Nanobody substitutions against a mycobacterial NTF2 family protein

The target is a nuclear transport factor 2 family protein from Mycobacterium sp. URHB0044.

Target sequence: MGTTGWTEMSIDQTVTDYFSAVENGDFDALDRIYDANVRIWHNFSGATQPRDVNIDTLRQVSEEGSLNYAVLERRIVGDRVIQRHNVHFTSRAGATVTMPAAIFITVDNGRITEIDEYVDGAQASNVLTRLR

Starting nanobody, numbered sequentially rather than by an antibody scheme: QVQLVESGGGLVQAGGSLRLSCAASGRTFRKHNMGWFRQAPGKERDIVAAIYRVGGTTYYADSVKGRFTISRDNAKNTVYLQMNSLKPEDTAVYYCNAYLSLLGLIFTLGSWGQGTQVTVSS

Structure prediction before any mutation:
């Protein structure tokens, strides 16, 4: 059995499990999926986010509302997933925001080692949008 | 809900310094990321600096990097903004608020207080 086919299926499943964990608020799963030294970067922050800060940030997001990822396109190139999607956030009060995004995810041995995400914040262009 | 009172503003010469304070009420202060925001006349309110609830991770707007320092004292339920090398363009009403970070974007969680006026003369 060739390893390339297995590797691509494993990479795809790892990334699918990542988004499911985020959507479901399964932070134990997220902690297992992230490599210990995962590097996470978003274009709006311009800085690498520490692993524990990222997980706690996603926990805060789940406390304030829910995320849904609508995948438009996913491609696997070597050890990376390149994905275009819409991020839908719905606050506890029912307010919604949609942010188109492109994400680059590197996977090694079933763990995510790098995330670079570029977000179009036009619907949330005022970064001071009040959710409550 | 966190109630927030800003203080420490005033009139200062360009090149001077001020330290702003944000006193929070209630026990939920430690549960929130905190930020300083400002609004100049005729402009939208904009983020100046932010500090994460755990680990001291900070964010600064490009216009204030190297000049402003945000800090928090959880024992005193207080957030500070040390402003050095002040410029006339820093003139604004300064506010603090709790925030949520989502995809690197900042969304505020509380109602705005009255703020504290900072005026920098040339």
């Amino acid at each position: 059995m060739g390893t390339t086919g297995w590797t691509e299926m494993s990479i795809d499943q790892t990334v699918t499990d990542y988004f499911s964990a985020v959507e479901n608020g399964d932070f134990d799963a997220l902690d297992r999926i992230y490599d210990a030294n995962v590097r996470i970067w978003h274009n709006f922050s311009g800085a690498t986010q520490p692993r524990d800060v990222n997980i706690d940030t996603l926990r805060q997001v789940s406390e304030e509302g829910s995320l849904n990822y609508a995948v438009l396109e996913r491609r696997i190139v070597g050890d990376r997933v390149i994905q275009r999607h819409n991020v839908h956030f719905t606050s506890r009060a029912g307010a919604t925001v949609t942010m188109p995004a492109a994400i680059f995810i590197t996977v090694d041995n079933g763990r995510i080692t790098e995330i670079d995400e570029y977000v179009d914040g036009a619907q949330a262009s005022n970064v001071l949008t009040r959710l409550r | 809900q966190v109630q927030l009172v800003e203080s420490g503003g005033g009139l200062v010469q360009a090149g001077g310094s001020l330290r702003l304070s944000c006193a929070a009420s209630g026990r939920t202060f430690r549960k929130h990321n905190m930020g300083w925001f400002r609004q100049a006349p005729g402009k939208e309110r904009d983020i100046v600096a932010a500090i994460y609830r755990v680990g001291g991770t900070t964010y600064y707007a490009d216009s204030v990097k190297g000049r402003f320092t945000i800090s928090r004292d959880n024992a005193k339920n207080t957030v500070y903004l040390q402003m050095n090398s002040l410029k006339p363009e820093d003139t604004a009403v300064y506010y603090c608020n709790a925030y949520l970070s989502l995809l690197g974007l900042i969304f505020t969680l509380g109602s705005w207080g009255q703020g504290t006026q900072v005026t920098v003369s040339s």

All structures here are models, and every binding outcome is predicted from them rather than measured.

R53L replaces a CDR2 arginine that forms a salt bridge with target D56 and rests against Q60. Predicted binding is much weaker than for the starting design, the first baseline. The mutant cannot be placed reliably on the target. Leucine has no charge to offer D56, a likely cause.

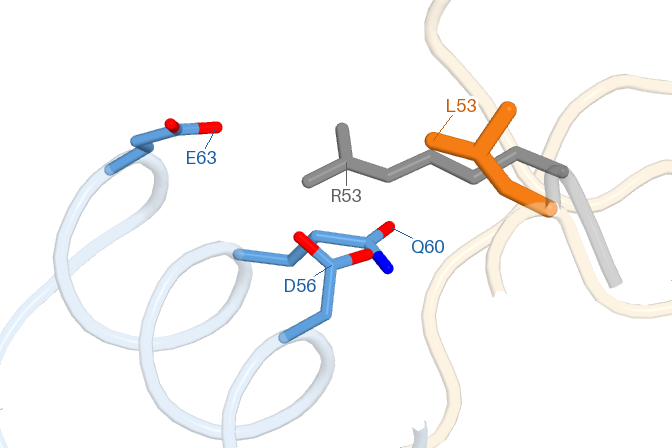
R53L laid onto the baseline pose near target D56, Q60 and E63, with the old side chain gray, the new one orange and target residues blue. Only one of the repeated predictions is pictured each time, with dashes for its possible hydrogen bonds; the text counts only contacts that most of the models share.

Y52S shortens a CDR2 tyrosine that lies against target V53 and D56 and hydrogen-bonds to D56, T57, Q60 and the helix backbone. The substitution is predicted to be deleterious. Serine keeps no lasting contact, probably because it is too short to reach the helix.

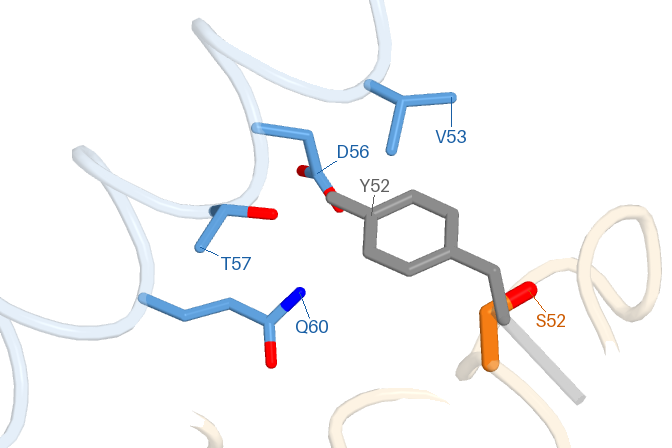
Y52S with target V53, D56, T57 and Q60.

L102Y changes a CDR3 leucine nestled among target V61, L67, F89 and M99. It is predicted to diminish binding. Tyrosine hydrogen-bonds to target Y69 but gives up F89, and binder Y52 loses its bond to target T57. This greasy site may accommodate leucine better than a larger ring with a polar tip.

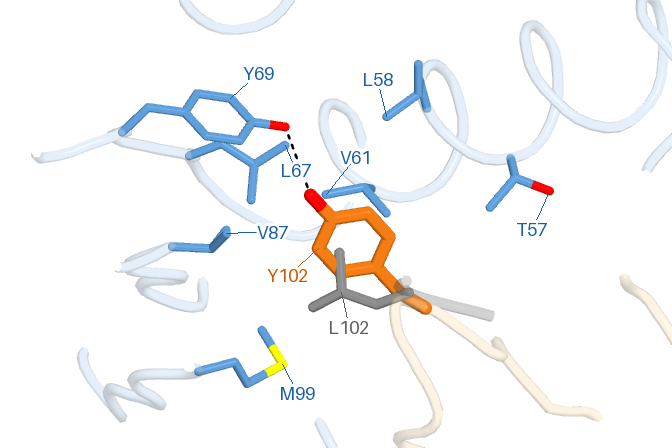
L102Y with target V61, L67, Y69 and M99.

L103V trims the next CDR3 residue, which contacts H42, V87, M99 and V119 on the target's strands. The predicted effect is neutral, and the baseline stays. Valine lets go of H42 but keeps the hydrophobic partners, which seem to matter more.

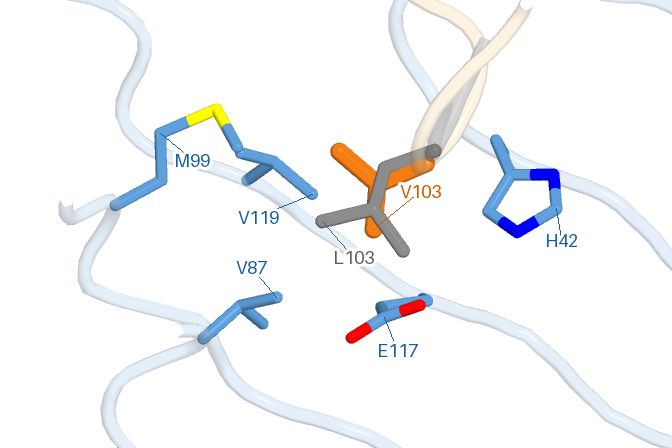
L103V with target H42, V87, M99 and V119.

R53I puts a branched hydrophobic residue in place of the arginine paired with target D56. It is predicted to be strongly deleterious. Isoleucine only grazes D56 and Q60, and binder Y52, L102 and L105 also lose contacts. Together with R53L, this suggests that the salt bridge anchors CDR2.

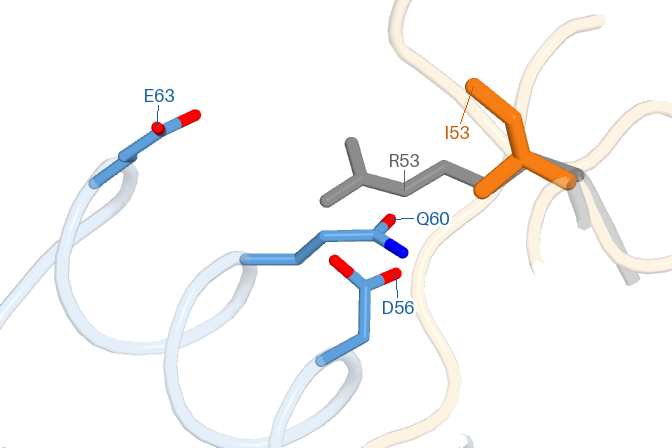
R53I with target D56, Q60 and E63.

L100H+T108L+L109F alters CDR3, where L100 sits against target Q60, V61 and E64, T108 shares a backbone hydrogen bond with L131, and L109 touches E64. Predicted binding is far weaker. Modeling yields no dependable arrangement, and the loss cannot be assigned to any one substitution.

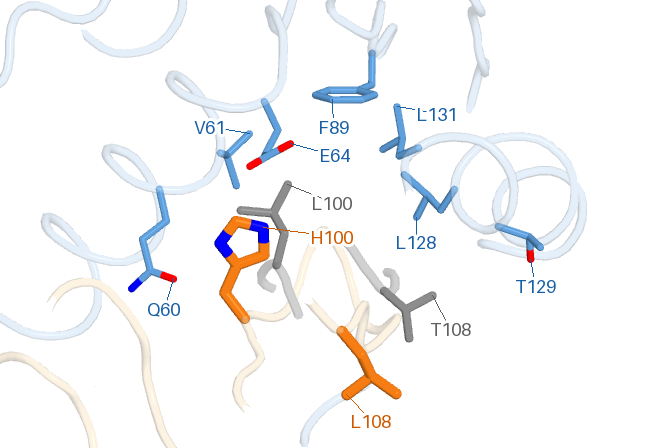
L100H and T108L with target Q60, V61, E64 and L131.

Y52H swaps the tyrosine that hydrogen-bonds along the target helix for a smaller ring. Binding is predicted to be weaker. Histidine still touches target V53 and D56 and bonds to T57 and Q60, but the bonds to D56 and the backbone disappear. Shorter reach may again be responsible.

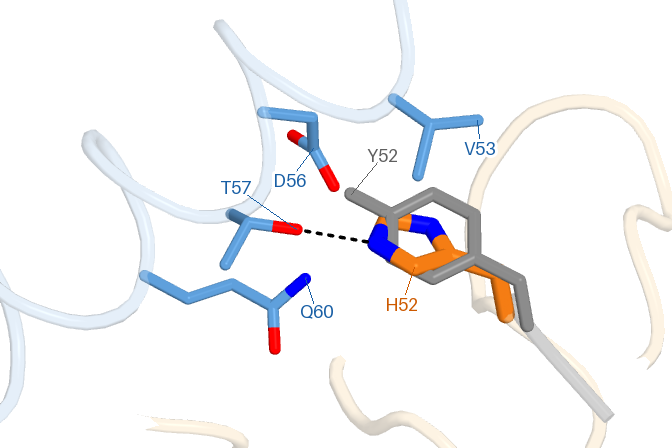
Y52H with target V53, D56, T57 and Q60.

S101D adds a charge to CDR3, where serine only brushes target T57 and V61. It is predicted to be beneficial, and the mutant becomes the baseline. Aspartate hydrogen-bonds to Q49 in a target loop and leans on target T57. Engaging this underused position apparently outweighs contacts lost by binder Y52, L102 and L103.

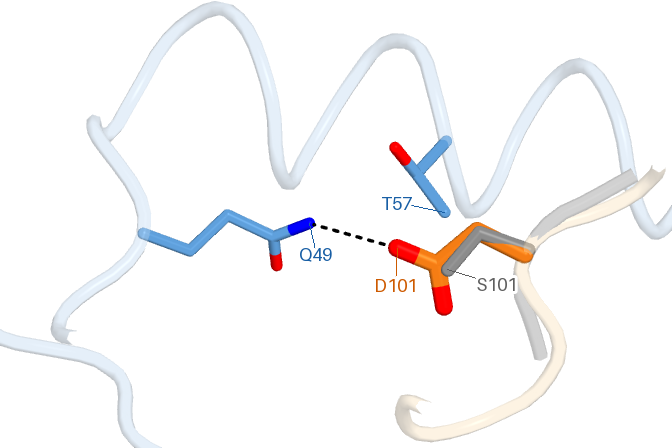
S101D with target Q49 and T57.

V54D+L100F+I106L spans CDR2 and CDR3. V54 rests on target V53 and D56, L100 meets Q60, V61 and E64, and I106 skims L128. The set is predicted to diminish binding sharply. The nanobody shifts: D54 disengages, F100 ends up loosely beside target F44 and S45, and L106 moves onto V61, F89 and M99. Repulsion from target D56 or crowding at binder position 100 could each contribute.

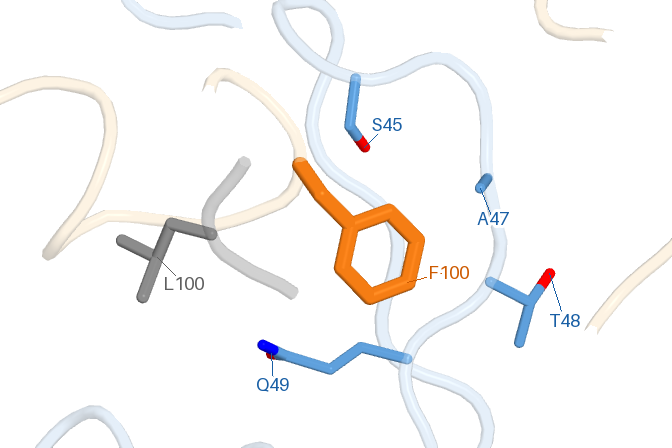
L100F, with the baseline binder laid onto the new pose, near target S45, A47, T48 and Q49.

Y52L+R53S+T57N+L105F mostly changes CDR2. In the baseline, Y52 touches target V53, R53 pairs with D56 and E63, binder T57 grazes P50 and V53, and L105 contacts F44 and G121. Predicted binding is weaker. L52 and N57 make no lasting contact, and S53 hydrogen-bonds to target Q60, while F105 additionally reaches M99, V119 and L128. That wider hydrophobic contact probably cannot offset the lost salt bridges, though the substitutions are not separated.

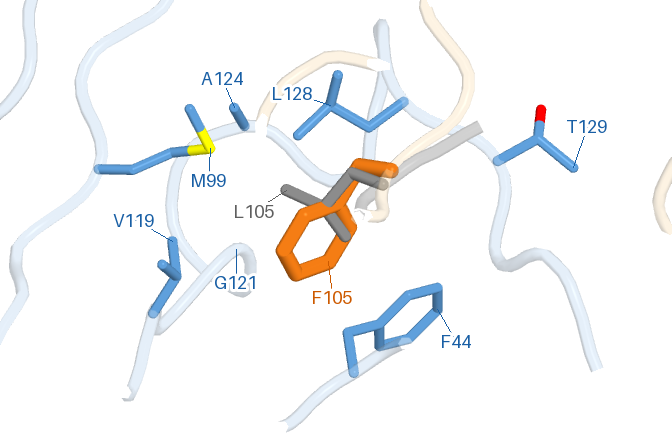
L105F with target F44, M99, V119, G121 and L128.

M34W+Y52R+V54F changes a CDR1 methionine with no consistent target contact, the tyrosine touching target V53, and the valine against V53 and D56. The combination is predicted to boost binding and is carried forward. R52 keeps V53 and hydrogen-bonds to target T57, F54 extends to D52, and W34 stays off the interface. A long polar side chain and a broader ring may cover the helix better, but none can be credited alone.

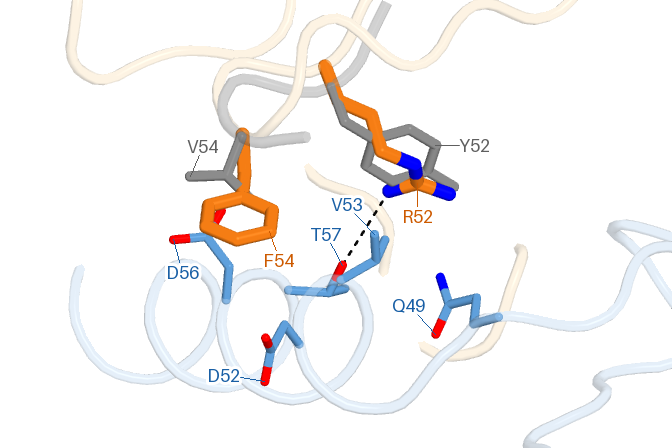
V54F and Y52R with target D52, V53, D56 and T57.

L100S removes most of the CDR3 side chain lying against target Q60, V61 and E64. The predicted effect is severely deleterious, and no trustworthy pose emerges. As the histidine and phenylalanine mutants also fare poorly, albeit alongside other substitutions, both the shape and the hydrophobicity of leucine may matter here.

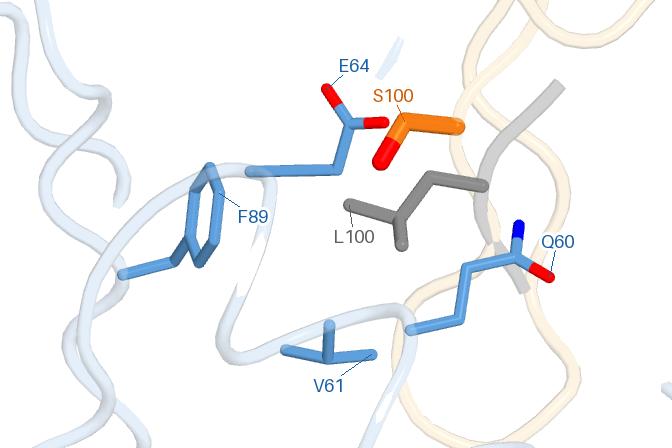
L100S with target Q60, V61, E64 and F89.

H32F+R53H+L102G+L105G affects CDR1, CDR2 and CDR3. H32 lightly touches target Q60 and E64, R53 pairs with D56 and E63, L102 contacts V61, F89 and M99, and L105 meets F44. Binding is predicted to be much weaker. In a shifted pose, F32 is disengaged, H53 hydrogen-bonds to target D56, and the glycines only skim F44. Binder L103 slides into the site L102 vacates, and D101 loses target Q49. Losing salt bridges and hydrophobic bulk together is a plausible explanation.

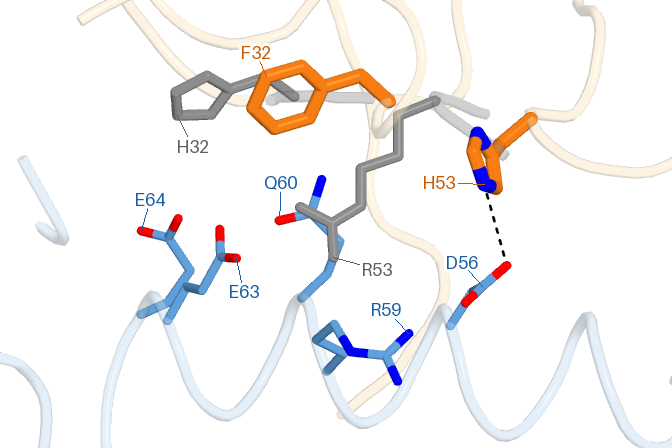
R53H and H32F with target D56, Q60, E63 and E64.

H32K places a positive charge in CDR1, where histidine makes only glancing contact with target Q60 and E64. It is predicted to be neutral and is not kept. Lysine forms a salt bridge with E64, but the pose shifts, and binder F54 comes away from target D52 and V53. The gains and losses may cancel.

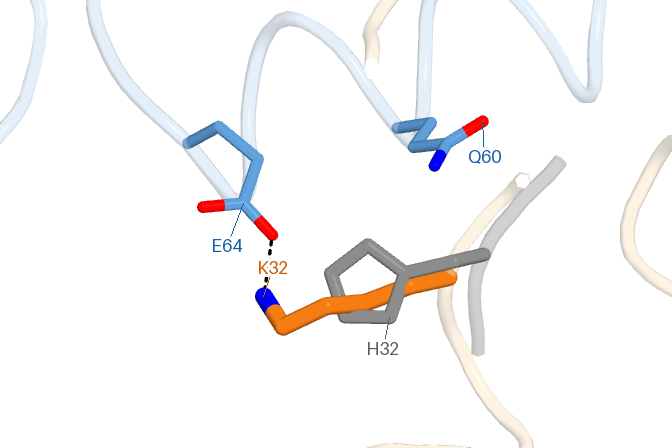
H32K with target Q60 and E64.

F107Y adds a hydroxyl to the CDR3 ring touching target V97, A124, V127 and L131. Predicted binding is about unchanged, so the baseline stands. Tyrosine keeps V97 and trades the others for F89 and L128. Binder I47 and Y59 pick up target L131, while D101 loses its bond to Q49, in what looks like an even exchange.

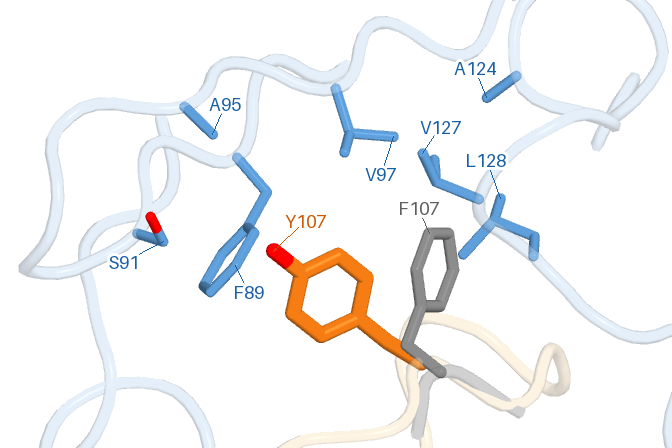
F107Y with target F89, V97, A124, V127 and L128.

N33P+D101L+L103F+I106M changes CDR1 and CDR3. N33 hydrogen-bonds to target Q60 and D101 to Q49, while L103 contacts V87 and V119, and I106 grazes L128. These substitutions are predicted to diminish binding greatly, and the complex cannot be modeled with confidence. Proline and leucine cannot supply those side-chain hydrogen bonds, and phenylalanine may crowd its site, but the individual effects are unknown.

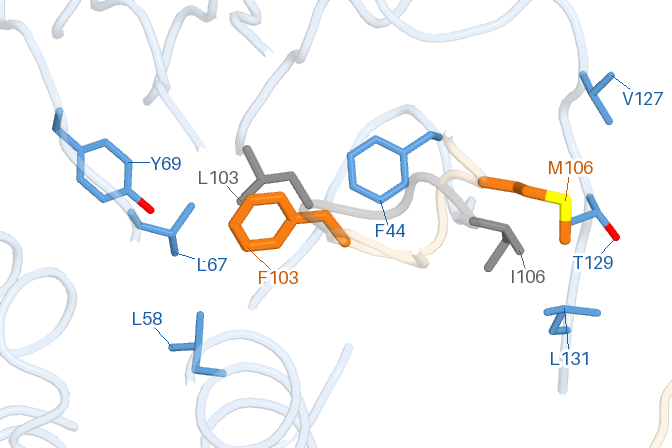
L103F and I106M with target F44, L58, L67, Y69, V127, T129 and L131.

H32K+T57I+F107Y+T108P also spans the CDRs. H32 brushes target Q60 and E64, binder T57 brushes V53, F107 contacts V97, A124, V127 and L131, and T108 skims L128, T129 and L131. Predicted binding is stronger, and the mutant becomes the baseline. K32 pairs with target E64, Y107 meets F89, V97 and L128, and binder I47 and Y59 gain contacts with the target's C-terminal tail. H32K and F107Y are each predicted to be neutral alone, so the gain presumably needs them together or involves I57 or P108. Those two hardly touch the target, and their contacts do not explain it, though proline might stiffen CDR3.

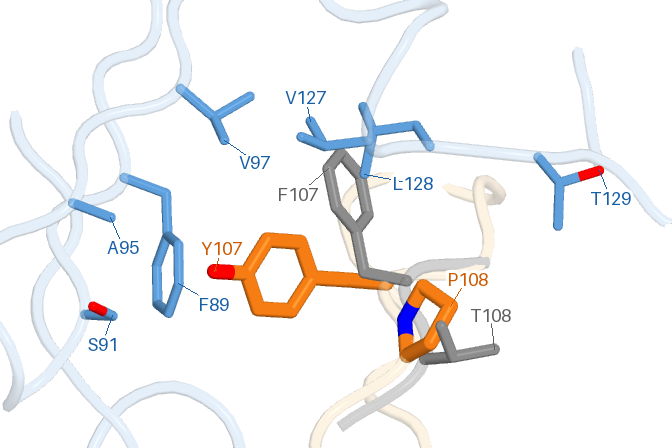
F107Y and T108P with target F89, V97, V127, L128 and T129.

The best design overall carries H32K+M34W+Y52R+V54F+T57I+S101D+F107Y+T108P. Its predicted binding is far stronger than that of the start, and its interface is modeled confidently.

Final sequence: QVQLVESGGGLVQAGGSLRLSCAASGRTFRKKNWGWFRQAPGKERDIVAAIRRFGGITYYADSVKGRFTISRDNAKNTVYLQMNSLKPEDTAVYYCNAYLDLLGLIYPLGSWGQGTQVTVSS

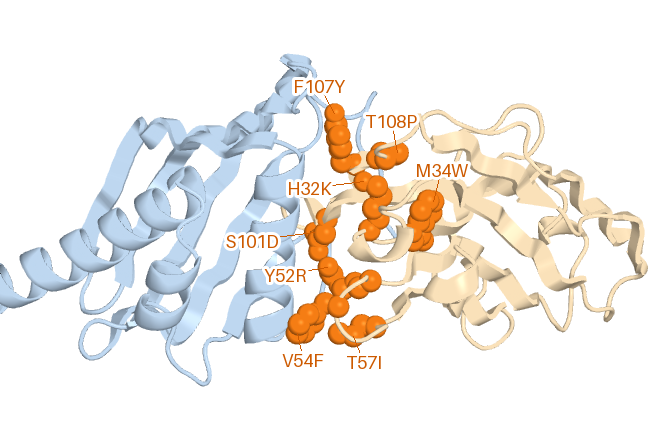
The final complex, with the target pale blue, the binder pale orange and side chains that differ from the start as orange spheres.

Along the target's acidic helical face, the predictions favor arginine at binder position 53, paired with D56 and E63, and leucine at 100, against Q60, V61 and E64. Position 52 appears to need a long hydrogen-bonding side chain, such as tyrosine or, together with W34 and F54, arginine. Aspartate at 101 usefully reaches target Q49, and N33 keeps its bond to Q60.

On the hydrophobic surface formed by target V61, V87, F89, V97, M99 and V119, the models favor leucine at binder 102, leucine or valine at 103, and phenylalanine or tyrosine at 107, with L105 beside target F44. They argue against replacing R53 with a hydrophobic residue, shortening position 52, changing L100 or putting tyrosine at 102. An added salt bridge or hydrogen bond does not by itself ensure better predicted binding, especially when existing contacts are displaced.